# Designing a minibinder for GreA

The surface that this binder covers on transcription elongation factor GreA is made mostly of strands and loops, with a short stretch of helix. It mixes hydrophobic side chains with acidic and other polar groups.

Target sequence: MDLSQPVLVTQEGLQRLKHDLEETRRRRGEVAERLREASQPGDIEDNPEYEQAKEELGRVDDRLYELEEMIGRAQIIEENHKPVAGPGSTLEVEDADGEITVYQLVGGVEADPTTGKISLDSPIGRALVGTRKGDQVTVEVPAGTVELEVKAVH

Starting minibinder, 71 residues long: MEIRLDLTDPADRARARRYFELFYGDIELTDDELDAIAARMRIIPARNIFEVAEILKDALFRERRRARRAQ

The two are predicted to dock like this:
Amino acid sequence: MDLSQPVLVTQEGLQRLKHDLEETRRRRGEVAERLREASQPGDIEDNPEYEQAKEELGRVDDRLYELEEMIGRAQIIEENHKPVAGPGSTLEVEDADGEITVYQLVGGVEADPTTGKISLDSPIGRALVGTRKGDQVTVEVPAGTVELEVKAVH
Amino acid sequence: MEIRLDLTDPADRARARRYFELFYGDIELTDDELDAIAARMRIIPARNIFEVAEILKDALFRERRRARRAQ
């Protein structure tokens, strides 16, 4: 994750990150207690429980840092109704087979293809940003090209 | 309309791969994996190109789980 850039999230996405932070803090407390228990006098040398807890604490602390950075860099994207597709836009897109699909452009942390939420960082997401109703879009992928037409931007 | 892609037909297979890459550009789908998917699911029935990609992703991760258990 590129920590030097804004983290684009919906309000729902931000609440999910905050929930994850709370859960990870709770997990840290559990691991810290295990570490304290394992470091009691008489358990000093060759203590696999201590080493396991120490390793887990490191992973939990890494996750906490990541979550805190994402939340601190969060920029709320709102549903927009501008004619040009951007973060938070909903588009109707026609493929080469004539099928129209509704997509919403979201940050990577919220992408969910089953609900039509596509990442701004995916090939299709990157290609759709900046488009307007009527635009023809050609997306290059390793296996060839895909042609799309923007039918609506909401 | 319904898209039906036959993974034993080279043109349909290429279309299916392009649709997969459109949505999942960071996930590699090897020819061996696609062969394994085709052996279990020759036809991809989908309403649109996004659903093609989703069906392939689900099938890919099923194959990867299966391969791990066979070790």
């Amino acid at each position: 994750m590129d920590l030097s850039q804004p983290v684009l999230v919906t309000q729902e996405g931000l609440q999910r990150l905050k929930h994850d932070l709370e859960e990870t803090r709770r997990r840290r407390g559990e691991v810290a207690e295990r570490l304290r228990e394992a470091s009691q006098p008489g358990d000093i040398e060759d203590n696999p429980e201590y080493e396991q807890a120490k390793e887990e604490l490191g992973r939990v602390d890494d996750r906490l840092y990541e979550l805190e950075e994402m939340i601190g860099r969060a920029q709320i994207i709102e549903e927009n109704h501008k004619p040009v597709a951007g973060p938070g836009s909903t588009l109707e897109v026609e493929d080469a087979d004539g099928e129209i699909t509704v997509y919403q452009l979201v940050g990577g942390v919220e992408a969910d293809p089953t609900t039509g939420k596509i990442s701004l960082d995916s090939p299709i997401g990157r290609a759709l940003v900046g488009t307007r109703k009527g635009d023809q879009v050609t997306v290059e992928v390793p296996a060839g090209t895909v042609e799309l037409e923007v039918k609506a931007v909401h | 309309m319904e898209i039906r892609l036959d993974l034993t037909d080279p043109a349909d297979r290429a279309r299916a791969r392009r649709y997969f890459e459109l949505f999942y550009g960071d996930i590699e789908l090897t020819d061996d994996e696609l062969d394994a998917i085709a052996a279990r699911m020759r036809i991809i029935p989908a309403r649109n190109i996004f659903e093609v990609a989703e069906i392939l992703k689900d099938a890919l991760f099923r194959e990867r789980r299966r391969a791990r258990r066979a070790q």

All structures and binding changes here are computed by a model, not measured. Each design makes one edit to the parent, meaning the best design so far.

## 1. F23L

What happens when the binder's F23, in helix 1, becomes leucine?

F23L is expected to hurt. The phenylalanine rests against the target's Y103, I118 and I124, whereas leucine only grazes Y103, P113 and I118. A few contacts form elsewhere, but hydrogen bonds from binder Y19 to target D97 and from binder L22 to target I124 disappear. Leucine probably fills this hydrophobic patch less well than the ring, and F23 stays.

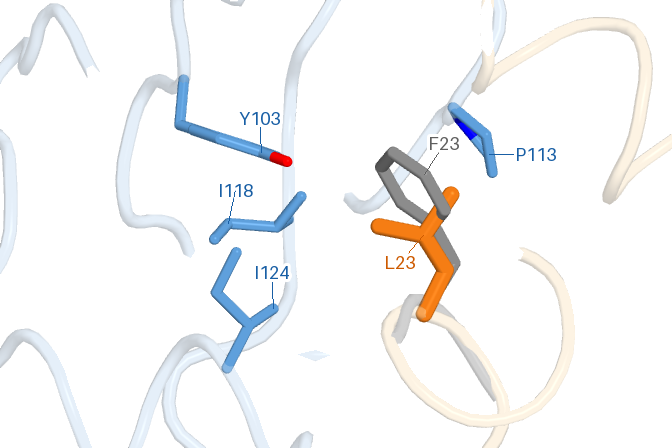
F23L near target Y103, P113, I118 and I124, with the old binder laid onto the new pose, the old side chain gray, the new one orange and target residues blue. These views use one predicted model apiece and draw its polar contacts as dashes; the discussion ignores those that don't recur across predictions.

## 2. E54Q

How does the binder fare without the negative charge of E54 in helix 3?

With E54Q, predicted binding is improved. Both side chains lie against the target's P113, so the contacts do not explain the difference. One possibility is that a neutral amide is more comfortable beside a target loop that also holds the acidic D112. This design becomes the parent.

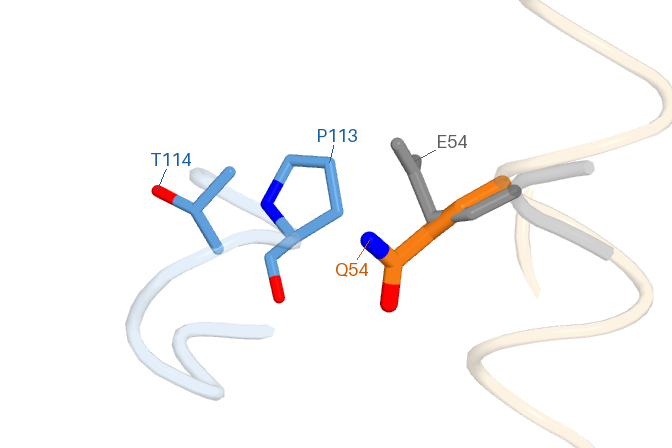
E54Q beside target P113 and T114.

## 3. N48S

What does serine do in place of the binder's loop residue N48?

N48S gives a poorer predicted binder. Asparagine and serine each make only glancing contact with the target's T101, which leaves the cause unclear. The parent keeps N48.

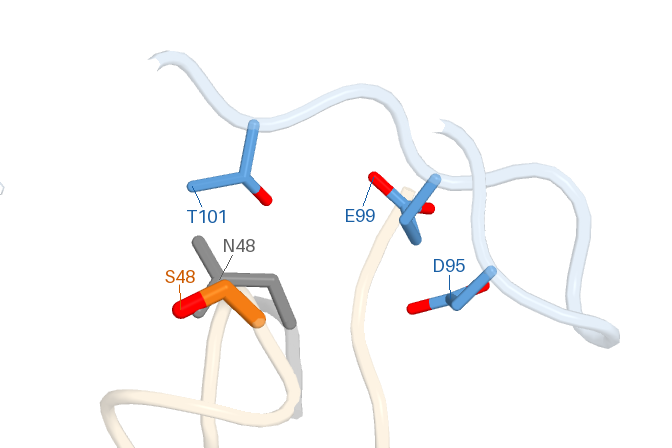
N48S with target D95, E99 and T101.

## 4. R18E

What follows from reversing the charge of the binder's R18 in helix 1?

R18E brings a large predicted loss. Arginine lies along the target's V141, A143 and G144, but with glutamate the binder cannot be placed reliably. Glutamate is shorter and brings a negative charge toward an already acidic surface, and either feature may contribute. R18 is retained.

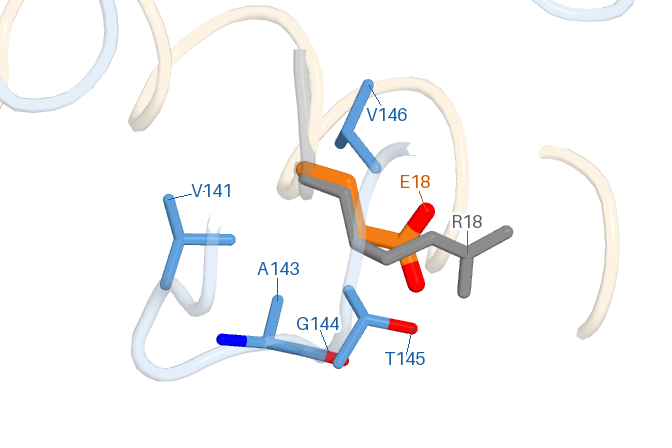
R18E with target V141 and A143 through V146.

## 5. M1S

Does it matter whether the binder begins with methionine or serine?

M1S is predicted to stabilize the complex. In the parent, this loop methionine has no lasting contact with the target. Serine hydrogen-bonds to the target's E99 through both its backbone and its side chain, and binder R18 gains contact with target T145, including a hydrogen bond to its backbone. A small donor plausibly suits the carboxylate of E99. S1 joins Q54 in the parent.

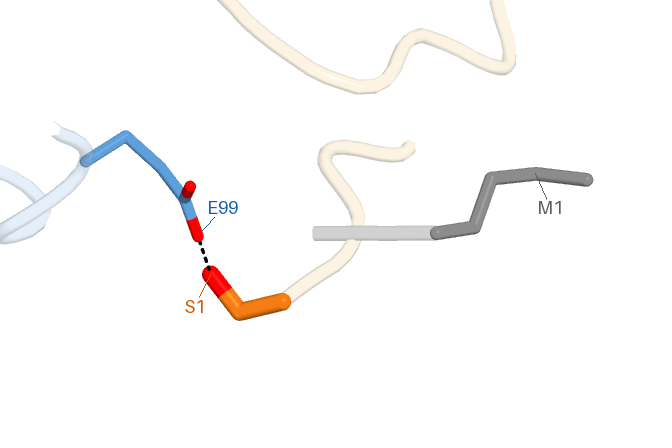
M1S near target E99, with the old binder overlaid on the new pose.

## 6. L22F

How does the interface respond to phenylalanine at the binder's L22 in helix 1?

L22F is expected to hurt badly. Leucine nestles among the target's I124, V139 and V146, and its backbone hydrogen-bonds to that of I124. The edited binder has no dependable modelled position. The ring is likely too bulky for this space, even though it is just as nonpolar. L22 stays.

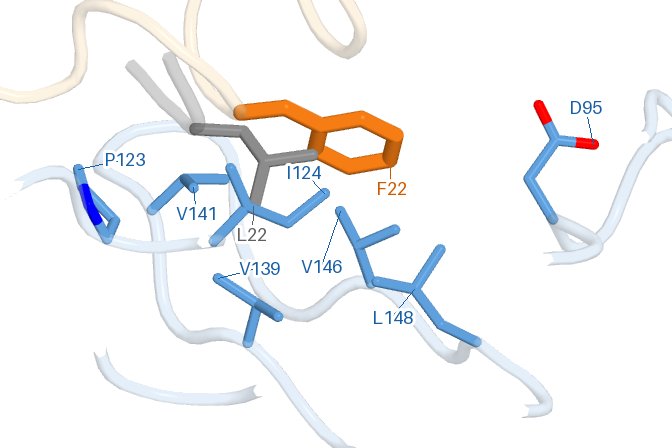
L22F among target residues including I124, V139, V141 and V146.

## 7. F23Q

What if the binder's F23 becomes glutamine?

Predicted binding is sharply reduced by F23Q. The parent's ring meets target Y103, I118 and I124, while no trustworthy arrangement emerges for glutamine. Together with F23L, this suggests that the patch favors a broad hydrophobic face, which a polar amide cannot offer. The edit is dropped.

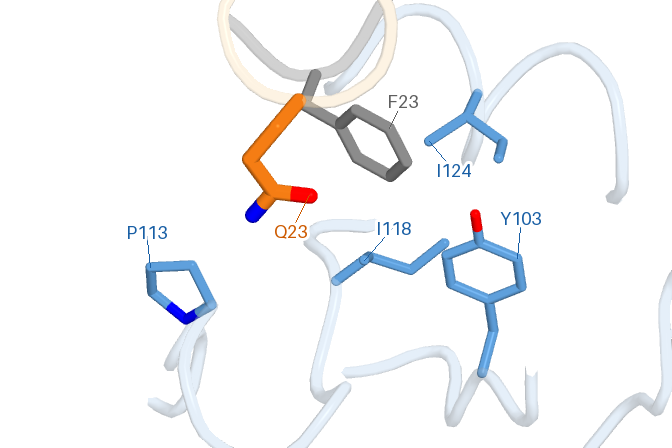
F23Q with target Y103, P113, I118 and I124.

## 8. I49V

What is the effect of removing one carbon from the binder's I49 in helix 3?

I49V is predicted to destabilize the complex greatly. Isoleucine touches the target's D95, whereas valine touches E99. Binder I3 and R15 pick up contacts, but S1 loses its backbone hydrogen bond to target E99, and R18 loses contact with target V141 and A143. The cost may come from this wider rearrangement, a reminder that a conservative edit can have distant effects. I49 remains.

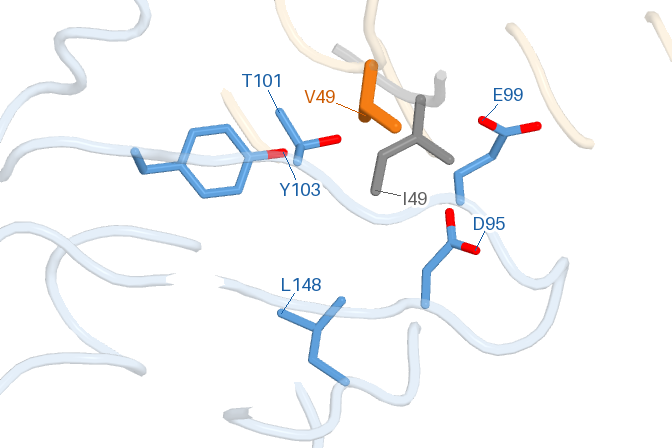
I49V with target D95, E99, T101, Y103 and L148.

## 9. F50Y

What comes of adding a hydroxyl to the binder's F50 in helix 3?

F50Y yields a predicted gain. Tyrosine keeps the ring's contacts with target Y103, P113, G116 and I118, reaches D112 and hydrogen-bonds to the backbone of K117. Binder N48 also settles against target T101. A wholly nonpolar ring may be an imperfect match for this partly polar site, though the new contacts do not establish the cause. Y50 is carried forward with S1 and Q54.

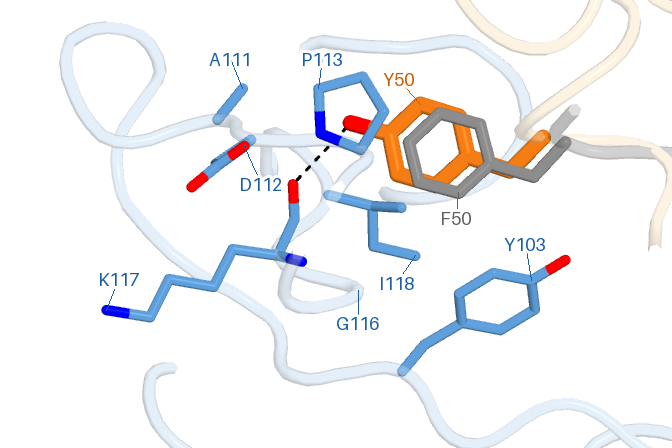
F50Y with target Y103, D112, P113 and G116 through I118.

## 10. R18Y

How does tyrosine compare with arginine at binder position 18?

R18Y makes a much poorer predicted binder. In this parent, arginine runs along target V141, A143, G144, T145 and V146, and with tyrosine the binder's placement becomes uncertain. A rigid ring may be unable to follow that stretch as a long, flexible side chain does, and it also gives up the positive charge. The parent stands.

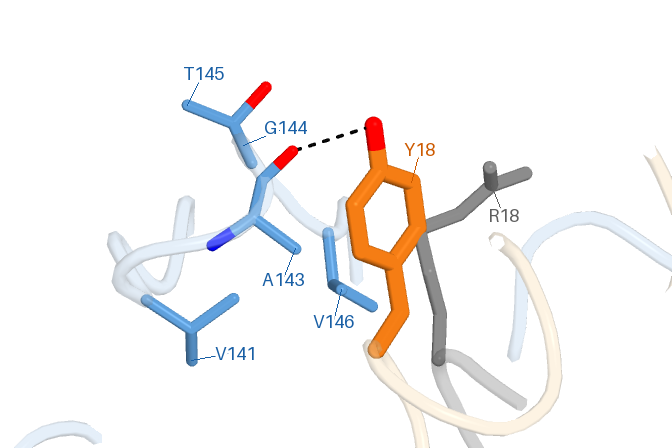
R18Y beside target V141 and A143 through V146.

## 11. Y50A

What happens when the binder's Y50 is shortened to alanine?

Predicted binding is essentially unchanged with Y50A. Of tyrosine's target partners, alanine retains only P113, and the hydrogen bond to K117 goes. Meanwhile, binder F23 and Y24 come into contact with target P113, and binder Q54 moves from P113 to T114. These neighbors may compensate, so a side chain with many contacts need not be essential. The parent keeps Y50.

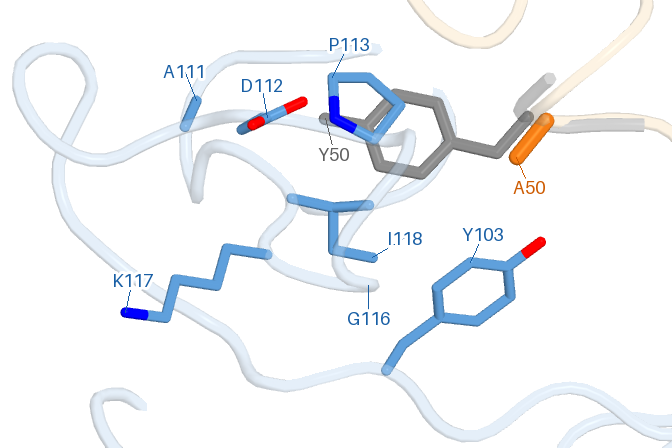
Y50A with target Y103, A111 through P113 and G116 through I118.

## 12. Y50I

Where does a branched isoleucine at binder position 50 leave the design?

Y50I is expected to make little difference. Isoleucine touches the target's Y103 and P113 without the hydrogen bond to K117. Binder Y24 again meets target P113, while binder N48 loses its contact with T101. The site appears able to adjust around a smaller side chain. Y50 stays in the parent.

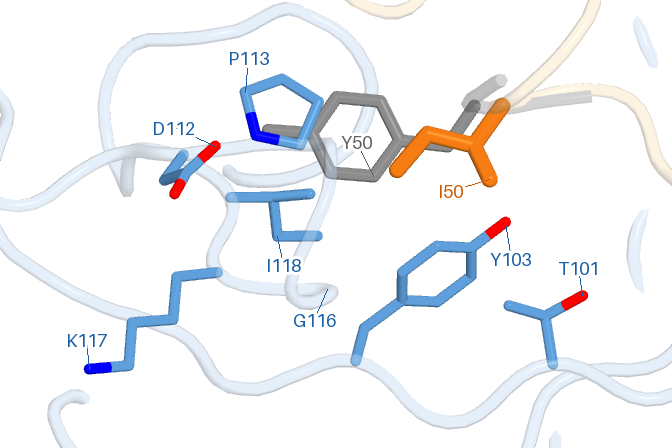
Y50I near target residues including T101, Y103, P113 and K117.

## 13. R18F

What does phenylalanine do in place of the binder's R18?

R18F leads to a large predicted loss. The ring touches the same target residues as arginine, V141 and A143 through V146, but the binder shifts. Its R15 loses a salt bridge with target D97, and its N48 and I49 part from target T101 and D95 respectively. Accommodating the ring seems to cost contacts elsewhere, so the local partners alone are a misleading guide. R18 is kept.

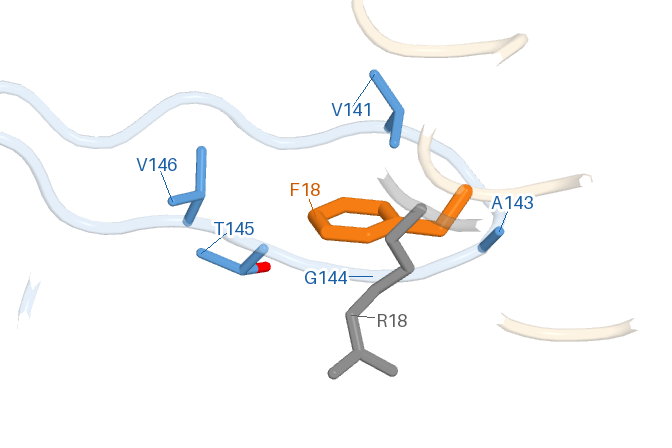
R18F alongside target V141 and A143 through V146.

## 14. E21M

How does the design fare with methionine at the binder's E21 in helix 1?

E21M greatly reduces predicted binding. Both residues sit against the target's V141, P142 and A143, but only glutamate hydrogen-bonds to the backbone of A143. That bond is the likely difference, since a carboxylate is a far better acceptor than methionine's sulfur. E21 remains.

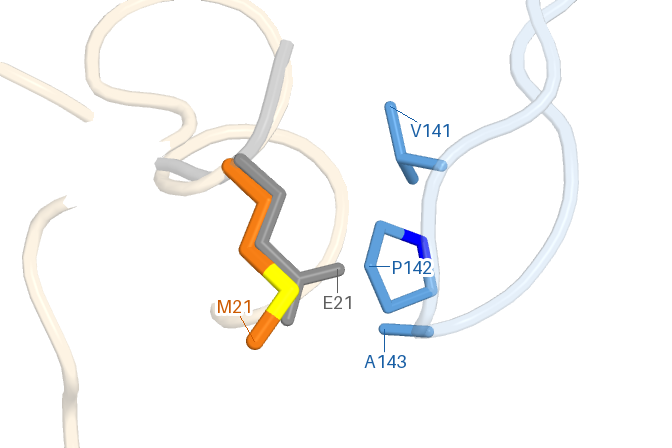
E21M with target V141, P142 and A143.

## 15. R47N

What results when the binder's loop residue R47 becomes asparagine?

R47N leaves predicted binding about the same. Arginine merely brushes the target's E99, and asparagine has no persistent partner on the target. The position probably contributes little to the interface, and the edit is not carried forward.

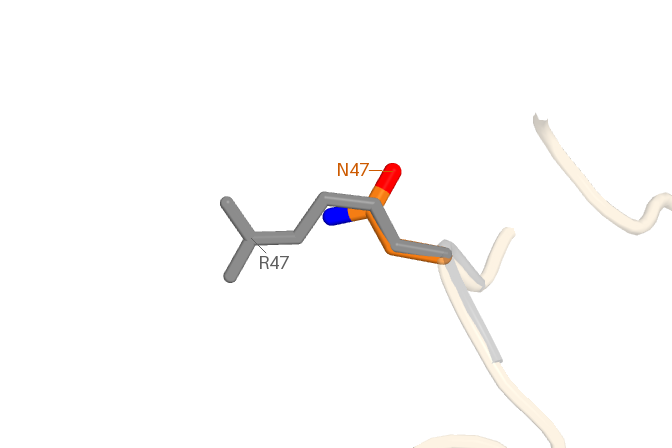
R47N, with no target residue close enough to be drawn.

## 16. Y50T

How does a small, polar threonine compare with the binder's Y50?

Y50T is predicted to be roughly neutral. Threonine touches target P113 and hydrogen-bonds to Y103 instead of K117. As with alanine, binder F23 and Y24 gain contact with P113 and binder Q54 moves to target T114. The binder appears to have several comparable ways of covering this loop. The parent is unchanged.

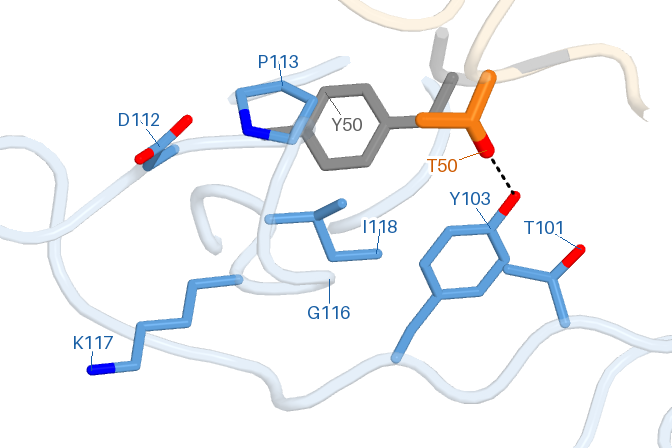
Y50T near target residues including Y103, D112, P113 and K117.

## 17. E21I

What if isoleucine takes the place of the binder's E21?

E21I is expected to hurt severely. Glutamate lies against target V141, P142 and A143, while the isoleucine design yields no reliable picture of the complex. Isoleucine's side chain cannot hydrogen-bond to the backbone of A143, which fits the explanation for E21M, and its branching may also crowd the loop. E21 stays.

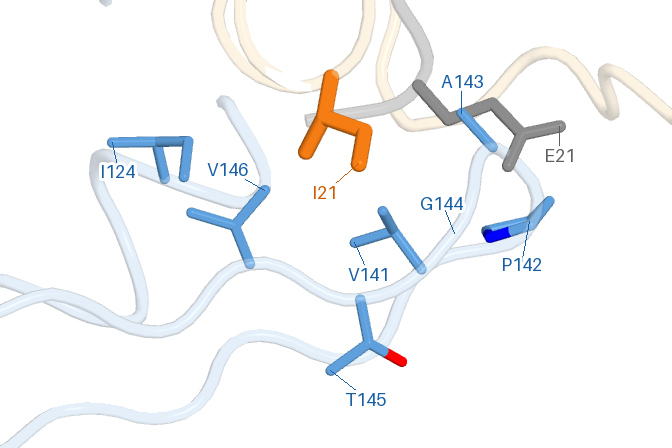
E21I with target I124 and V141 through V146.

## The resulting binder

The best design overall is design 9, which carries M1S, F50Y and E54Q. It is a far better predicted binder than the start, and its interface is modelled with confidence.

Final sequence: SEIRLDLTDPADRARARRYFELFYGDIELTDDELDAIAARMRIIPARNIYEVAQILKDALFRERRRARRAQ

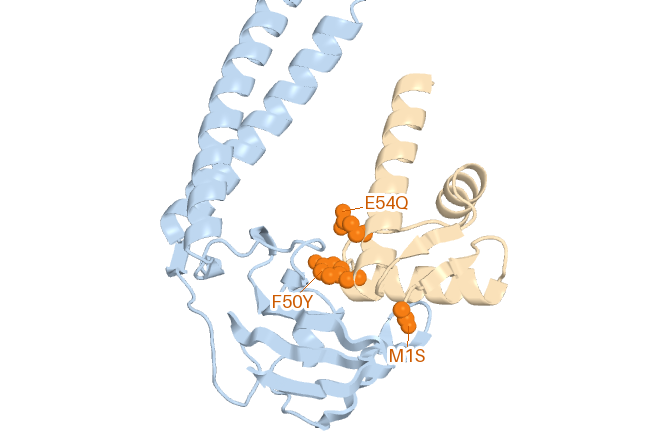
The whole final complex, with the target pale blue, the binder pale orange and the side chains changed by M1S, F50Y and E54Q as orange spheres.

## What GreA wants from a binder

The predictions place much of the interface on the binder's helix 1. They favor leucine at 22 against target I124, V139 and V146, and phenylalanine at 23 against target Y103, I118 and I124. Along the target's V141 to V146 stretch, they favor a long, flexible, positive arginine at 18 and a glutamate at 21 that can hydrogen-bond to the backbone. Binder R15 adds a modelled salt bridge to target D97, although no edit tests it directly.

Elsewhere on the binder, the predictions prefer serine at 1 for hydrogen bonding to target E99, asparagine over serine at 48, isoleucine over valine at 49, and neutral glutamine over glutamate at 54. Position 50 is permissive: tyrosine is favored over phenylalanine, yet alanine, isoleucine and threonine do about as well as tyrosine. Position 47 accepts either arginine or asparagine.

The edits the predictions most disfavor are an acid or an aromatic ring at 18, a hydrophobic replacement at 21, a bulky ring at 22, a polar amide at 23 and a shortening to valine at 49.